# Substitutions in a minibinder against an archaeal peptidase A2 domain

The target is a peptidase A2 domain-containing protein from a Thermoprotei archaeon: MKILYKRNMPIVRIRVKGLKGEKEYEAYLDTGASKCLVPEKDAEEIGLPYAGDMEIITGTGKDYIKLYKAIVKFLNKEYTILIFGKNLPEQAAIKAIVGRDILDNYKICFNGKAKEIEISELH

The starting design is a 64-residue minibinder: QSAPEALANFLKKRVKSKGRDPERIRELAKELLKKWKASSPEAQKELRKFISDEDFQFLMNGGQ

Backbone model:
């Protein structure tokens, strides 16, 4: 399957479902991220169940990022997974991230010259 | 309080208490079970997606 970049980035549409609703995102595919990420305020709004905090290391020392249980639909498949909730600046180019929790199910080629993704499911 | 709200409260307390408040967790489990039994099969199916097998057994056993 081939997917064209959006805004010069490898972006795929996803749906994130909680206990109170759901939201769609144009999410950046990020192999550097261990988990998917949505804004914390969105996680609260759609009722993603709180699942704890994860310690992260920042330039100023220890910090924590909230984990939420979510149903994520990616390429017509559903994943019940823990995702990060973090508020981003309103001006951010992207609002959501797809991490290795989902991406590890696929063979992905990022073709930066052609501005396209070649993606196939692993069996 | 609705079934989704009862589920959210139970799951949050399960995580935050880290096993230190079994009486409160049992109370929340009983409230959730009551709302669960009052829910339609379709609602139960959707709620079930957010519940681990371990937590589901815990709920069906009255929070024990």

The site lies on target strands and loops around residues 17–20, 47–52, 69–71 and 78–80. From helix 1 of the binder, Leu7 rests on target Leu19 and Leu11 on Pro49, while Lys12, Val15 and Lys16 gather around target Tyr50. From helix 3, Glu46 and Lys49 form salt bridges with target Lys17 and Glu78, respectively. Binder Phe50 lies against target Gly18, Leu19, Pro49 and Ile71, and makes a backbone hydrogen bond to Lys69.

All structures and outcomes described here come from computation, and none has been measured in an experiment. Substitutions are always in the binder, and each design is made from, and compared with, the best design so far.

## 1. K49R

K49R, in helix 3, is predicted to boost binding. Like the lysine, binder Arg49 packs against target Ile71 and forms a salt bridge with Glu78, while sitting near the like charge of Lys17. The backbone hydrogen bond from binder Phe50 to target Lys69 disappears. Arginine's broad guanidinium group may pair better with the carboxylate, but the contacts themselves do not explain the gain. K49R is carried forward.

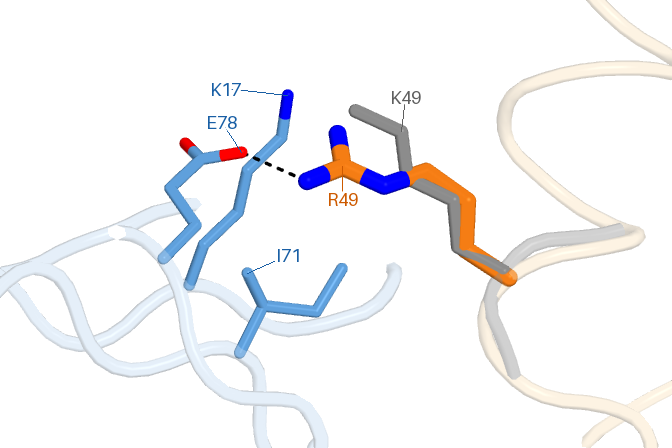
K49R beside target Lys17, Ile71 and Glu78, with the old side chain in gray, the new one in orange and target residues in blue. In every panel, a dashed line is a polar contact in that particular model; a bond that most other predictions lack is treated as absent in the text.

## 2. F50G

F50G is predicted to diminish binding greatly, and the complex can no longer be modelled with confidence. In the best design so far, Phe50 of helix 3 lies against target Lys17, Gly18, Leu19, Pro49 and Ile71. Glycine has no side chain to cover this largely nonpolar patch, and it also tends to destabilize helices. Either effect could contribute, and the substitution is dropped.

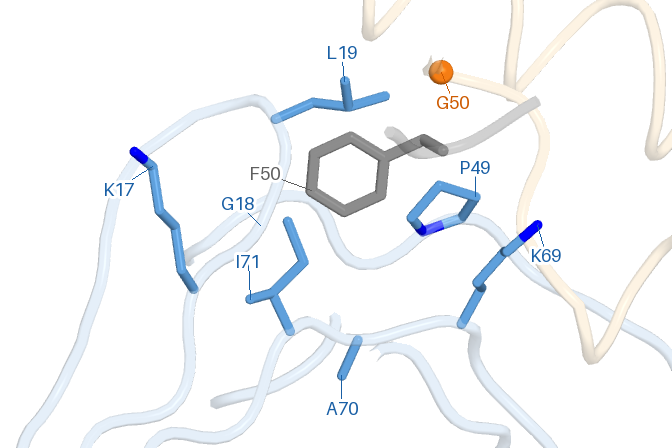
F50G, overlaid on the earlier design's pose, with target Gly18, Leu19, Pro49 and Ile71 among the residues drawn.

## 3. L7V, L11H, K16W and I51L

The combination of L7V, L11H, K16W and I51L is computed to be highly unfavorable, with no reliable binding geometry. Beforehand, Leu7, Leu11 and Lys16 of helix 1 contact target Leu19, Pro49 and Tyr50, respectively, and the binder's loop residue Ile51 just grazes target Lys69. A polar histidine may suit the proline ring poorly, and tryptophan may be too bulky beside the tyrosine. No single substitution can be blamed, and none is kept.

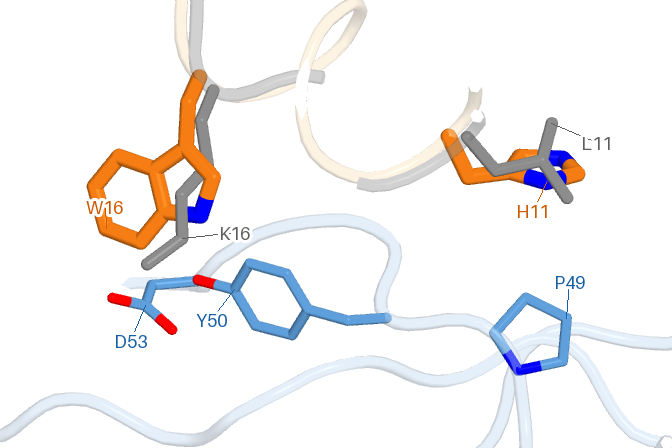
L11H and K16W with target Pro49, Tyr50 and Asp53.

## 4. F50Y

F50Y leaves predicted binding essentially unchanged. Binder Tyr50 keeps the phenylalanine's packing on target Gly18, Leu19, Pro49 and Ile71, and now hydrogen-bonds to the backbone of Lys17 and Gly18. The site therefore appears to accept either aromatic ring. The new bonds may only repay the cost of taking a hydroxyl group out of water. The best design so far retains Phe50.

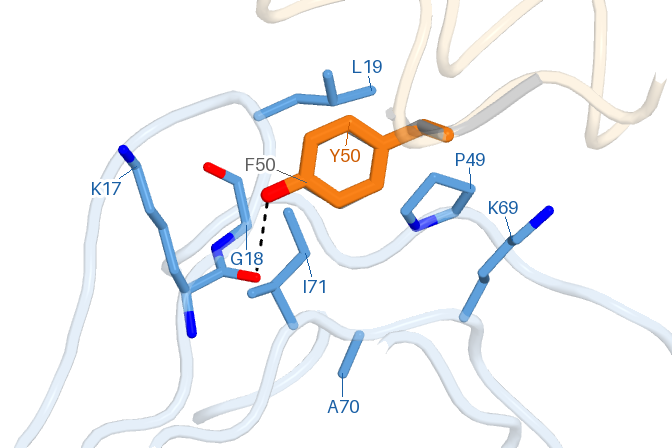
F50Y with nearby target residues, including Lys17, Gly18, Leu19, Pro49 and Ile71.

## 5. F50L

With F50L, the design is predicted to bind far more weakly. Binder Leu50 still meets target Gly18, Leu19, Pro49 and Ile71, but exchanges Lys17 for Lys69 and Ala70. Helix 1 is affected too: Lys12 and Lys16 lose target Tyr50, and Val15 loses Ala51. New contacts from binder Ala8 to target Leu19 and from binder Lys12 to target Glu44 do not compensate.

Since tyrosine is tolerated and leucine is not, hydrophobicity alone seems insufficient here. A large, flat ring probably helps seat the whole binder, and Phe50 stays.

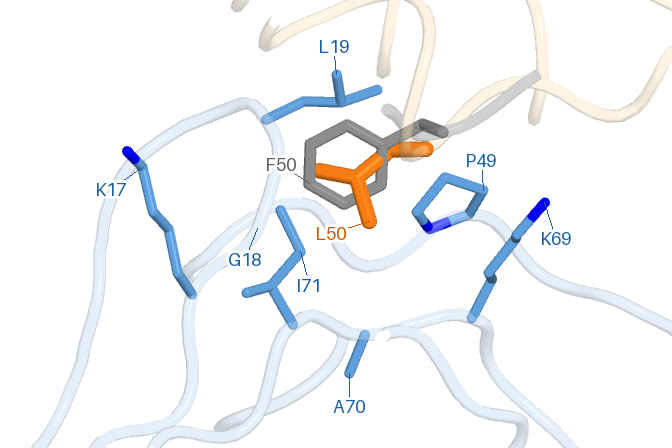
F50L among target Gly18, Leu19, Pro49, Lys69, Ala70 and Ile71.

## 6. K12I

A large loss of binding is predicted for K12I, in helix 1. Binder Lys12 packs against target Tyr50, whereas Ile12 makes no persistent contact with the target. Lysine's long, flexible chain can lie along an aromatic ring while its charged tip stays in water. The shorter, β-branched isoleucine probably cannot reach in the same way, despite being more hydrophobic. Lys12 is retained.

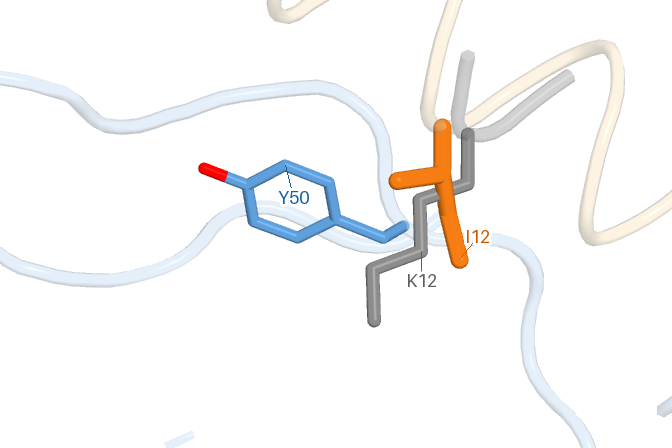
K12I next to target Tyr50.

## 7. P4V

P4V, near the start of helix 1, is computed to be unfavorable. Both proline and valine touch target Leu19, but farther along the helix binder Lys12 loses its packing on target Tyr50. Proline is well suited to the first turn of a helix, so replacing it may alter how helix 1 lies across the site. The substitution is not adopted.

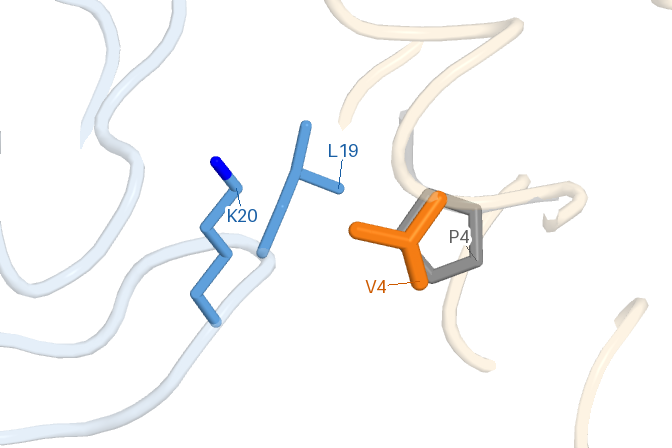
P4V near target Leu19 and Lys20.

## 8. S39L

The S39L design is predicted to bind more tightly. Position 39 lies in a binder loop, and neither serine nor leucine makes lasting contact with the target. The one new interaction is elsewhere, a salt bridge between binder Lys12 and target Glu44. An indirect effect on the binder's shape or stability is plausible, though the contacts do not establish a cause. S39L joins K49R in the best design so far.

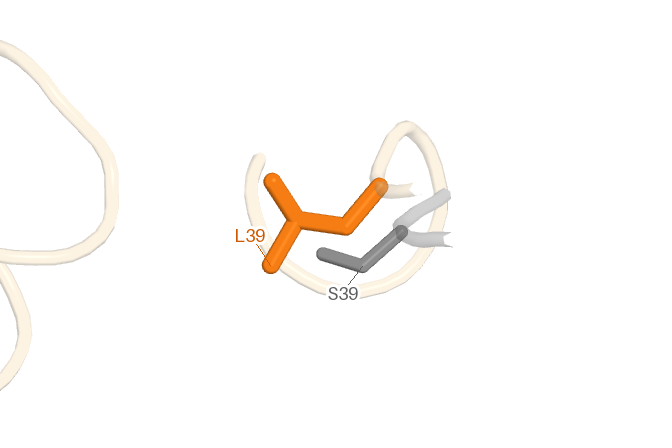
S39L, with no target residue close enough to be drawn.

## 9. E5Y, A8I, V15T and F50M

Together, E5Y, A8I, V15T and F50M are predicted to diminish binding sharply, leaving the binder's placement uncertain. In helix 1 of the unmodified design, Glu5 lies against target Lys20, Ala8 brushes Leu19, and Val15 packs on Tyr50 and Ala51. The substitutions remove a negative charge near the lysine, enlarge position 8, make position 15 more polar and take the ring from position 50. That last change fits the result for F50L, but its share cannot be separated. The set is discarded.

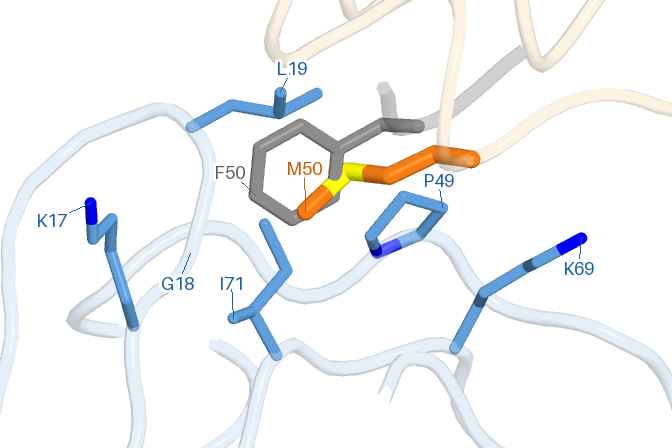
F50M with the surrounding target residues, including Gly18, Leu19, Pro49 and Ile71.

## 10. L11N, V15A, A43E and L47M

The design carrying L11N, V15A, A43E and L47M is predicted to bind much more weakly and yields no trustworthy model of the complex. Asparagine puts a polar amide where binder Leu11 covered target Pro49, and alanine trims the side chain that met target Tyr50 and Ala51. In helix 3, Ala43 had no stable target contact and Leu47 only skimmed target Leu19. Lost nonpolar packing from helix 1 is a likely explanation, although this design cannot isolate it. None of these changes is taken forward.

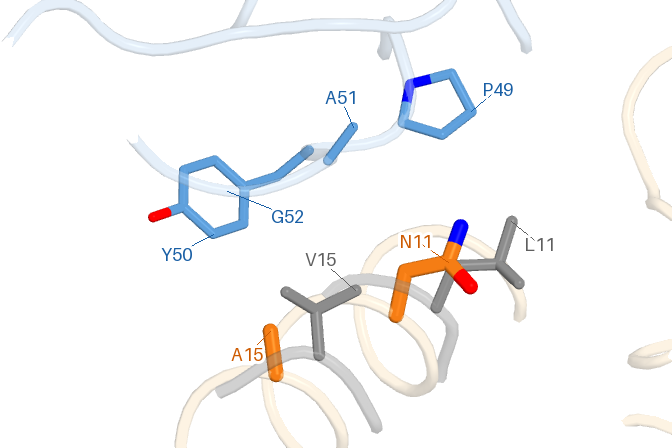
L11N and V15A, superimposed on the earlier design's pose, with target Pro49, Tyr50, Ala51 and Gly52.

## 11. V15A

On its own, V15A is predicted to diminish binding. Binder Ala15 still touches target Tyr50 but no longer reaches Ala51. Valine's two methyl groups appear to fill space that alanine leaves open. The loss is milder than in design 10, suggesting that the other substitutions there added to the damage. Val15 remains.

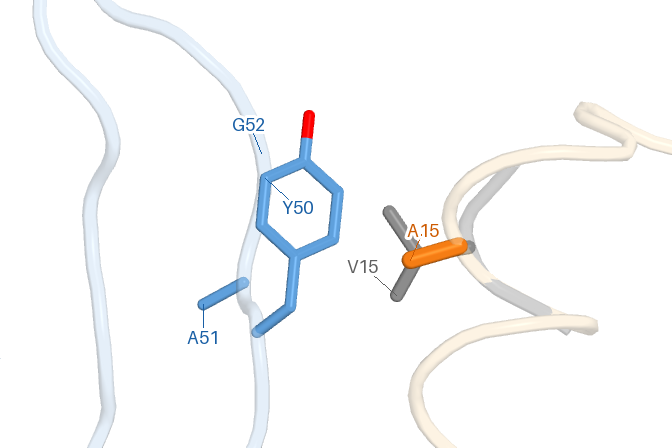
V15A beside target Tyr50, Ala51 and Gly52.

## 12. P4R, L11R, R49Q and F50I

Combining P4R, L11R, R49Q and F50I is computed to be strongly unfavorable, and no dependable arrangement of the two proteins emerges. Arginines replace binder Pro4 and Leu11, which met the nonpolar target residues Leu19 and Pro49. Glutamine at 49 cannot form the salt bridge with target Glu78, and isoleucine at 50 lacks an aromatic ring. With both contacting helices altered, the loss cannot be assigned to one position. The best design so far is unchanged.

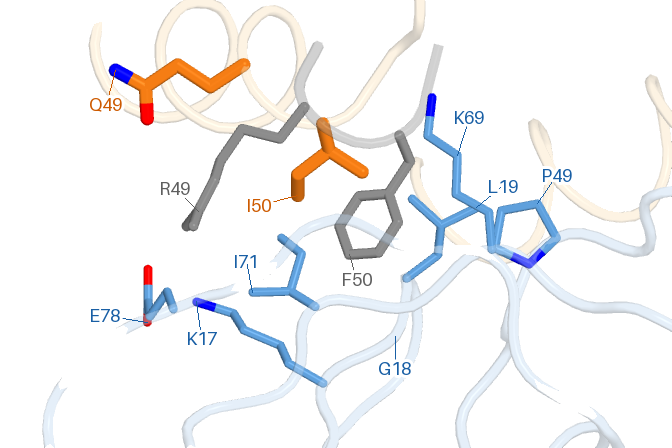
F50I and R49Q, laid onto the earlier design's pose, with target residues including Lys17, Leu19, Pro49, Ile71 and Glu78.

## 13. L11F, K12L, K16F and F50L

L11F, K12L, K16F and F50L together are predicted to diminish binding severely, with no confidently modelled interface. Binder Leu11 had rested on target Pro49, both lysines had packed on Tyr50, and Lys12 had also paired with Glu44. The new helix 1 face is more hydrophobic but cannot make that salt bridge. F50L was already highly unfavorable alone, so this result says little about the other three substitutions. All are left behind.

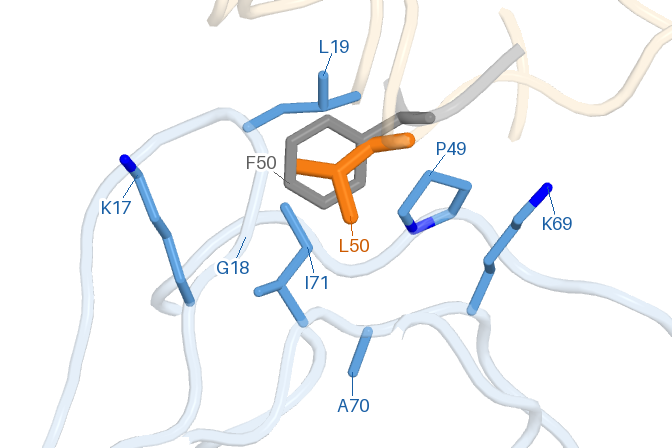
F50L from design 13, with target residues including Gly18, Leu19, Pro49 and Ile71.

## 14. E5D, A8L, E27K and L47M

The set E5D, A8L, E27K and L47M is computed to be favorable. In helix 1, Asp5 forms a salt bridge with target Lys20, where glutamate only packed. Leu8 reaches target Leu19, Lys20, Gly47 and Pro49, whereas alanine scarcely met Leu19. In helix 3, Met47 turns a marginal contact with target Leu19 into definite packing. Position 27, in helix 2, has no regular target contact before or after, and the salt bridge from binder Lys12 to target Glu44 is lost.

Fuller burial of target Leu19 and the new charge pair are plausible sources of the gain, but no substitution is tested alone. All four are carried forward.

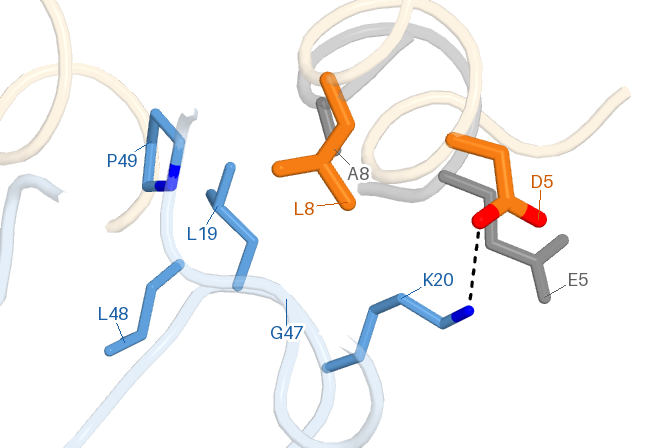
A8L and E5D with target Leu19, Lys20, Gly47, Leu48 and Pro49.

## 15. L7V, K16V, E46D and R49L

Introducing L7V, K16V, E46D and R49L is computed to be roughly neutral. Binder Val7 still packs on target Leu19, while Val16 keeps only a faint contact with Tyr50. The shorter Asp46 loses the salt bridge to target Lys17. Leu49 keeps its packing on target Ile71 and gives up both the bridge to Glu78 and the like-charge approach to Lys17.

These salt bridges thus seem dispensable in this setting, perhaps because they are exposed to water or because relief of repulsion offsets their loss. The best design so far stands.

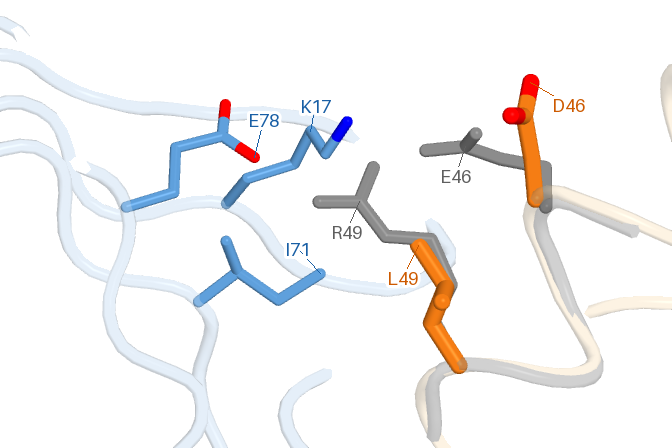
R49L and E46D with target Lys17, Ile71 and Glu78.

## 16. P4V, L8K, K12L and F50L

With P4V, L8K, K12L and F50L, the binder is predicted to bind far more weakly and has no well-defined position on the target. Binder Pro4 had only lightly touched target Leu19 and Lys20. Lysine at 8 brings a positive charge to a mostly nonpolar spot beside target Lys20, and leucine replaces the binder lysine at 12 that lay on target Tyr50. P4V and F50L were each unfavorable alone, so the effects of L8K and K12L remain unresolved. The substitutions are not kept.

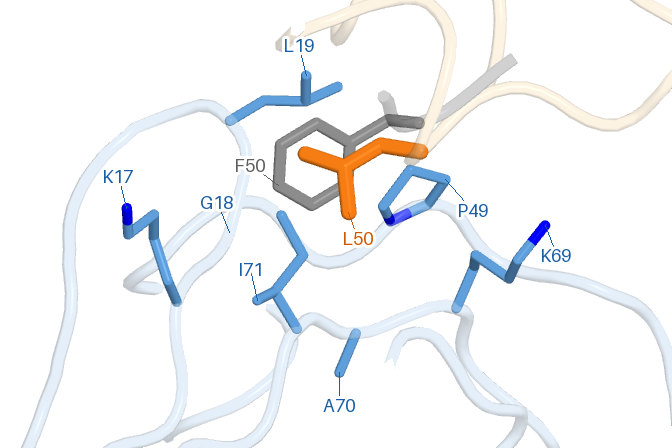
F50L from design 16, with target residues including Lys17, Gly18, Leu19, Pro49 and Ile71.

## The best design and what the target favors

Design 14 is the best overall, carrying E5D, A8L, E27K, S39L, L47M and K49R. It is predicted to bind far more tightly than the starting design, through a confidently modelled interface.

Its sequence is: QSAPDALLNFLKKRVKSKGRDPERIRKLAKELLKKWKALSPEAQKEMRRFISDEDFQFLMNGGQ

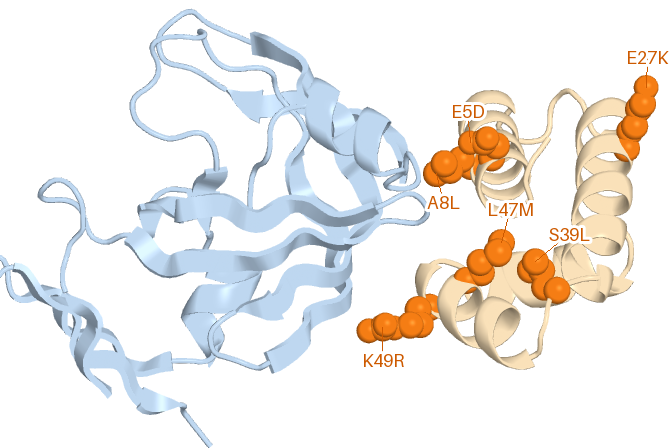
The final complex, with the target in pale blue, the binder in pale orange and side chains that differ from the start as orange spheres.

The predictions favor an aromatic ring, phenylalanine or tyrosine, at binder position 50, against target Gly18, Leu19, Pro49 and Ile71. In helix 1, they favor Pro4 near the start, the long chain of Lys12 on target Tyr50, and Val15 reaching both Tyr50 and Ala51. Nonpolar Leu8, Leu11 and Met47 around target Leu19 and Pro49, and acidic Asp5 opposite target Lys20, are also favored, though only on evidence from combined substitutions.

Arginine is preferred to lysine at position 49, and leucine to serine at 39, without a clear explanation from the contacts. Positions 7, 16, 46 and 49 tolerate the combined change in design 15. The predictions argue against removing the ring at 50, placing isoleucine at 12 or valine at 4, shrinking Val15 and, less certainly, putting polar or charged side chains at 11.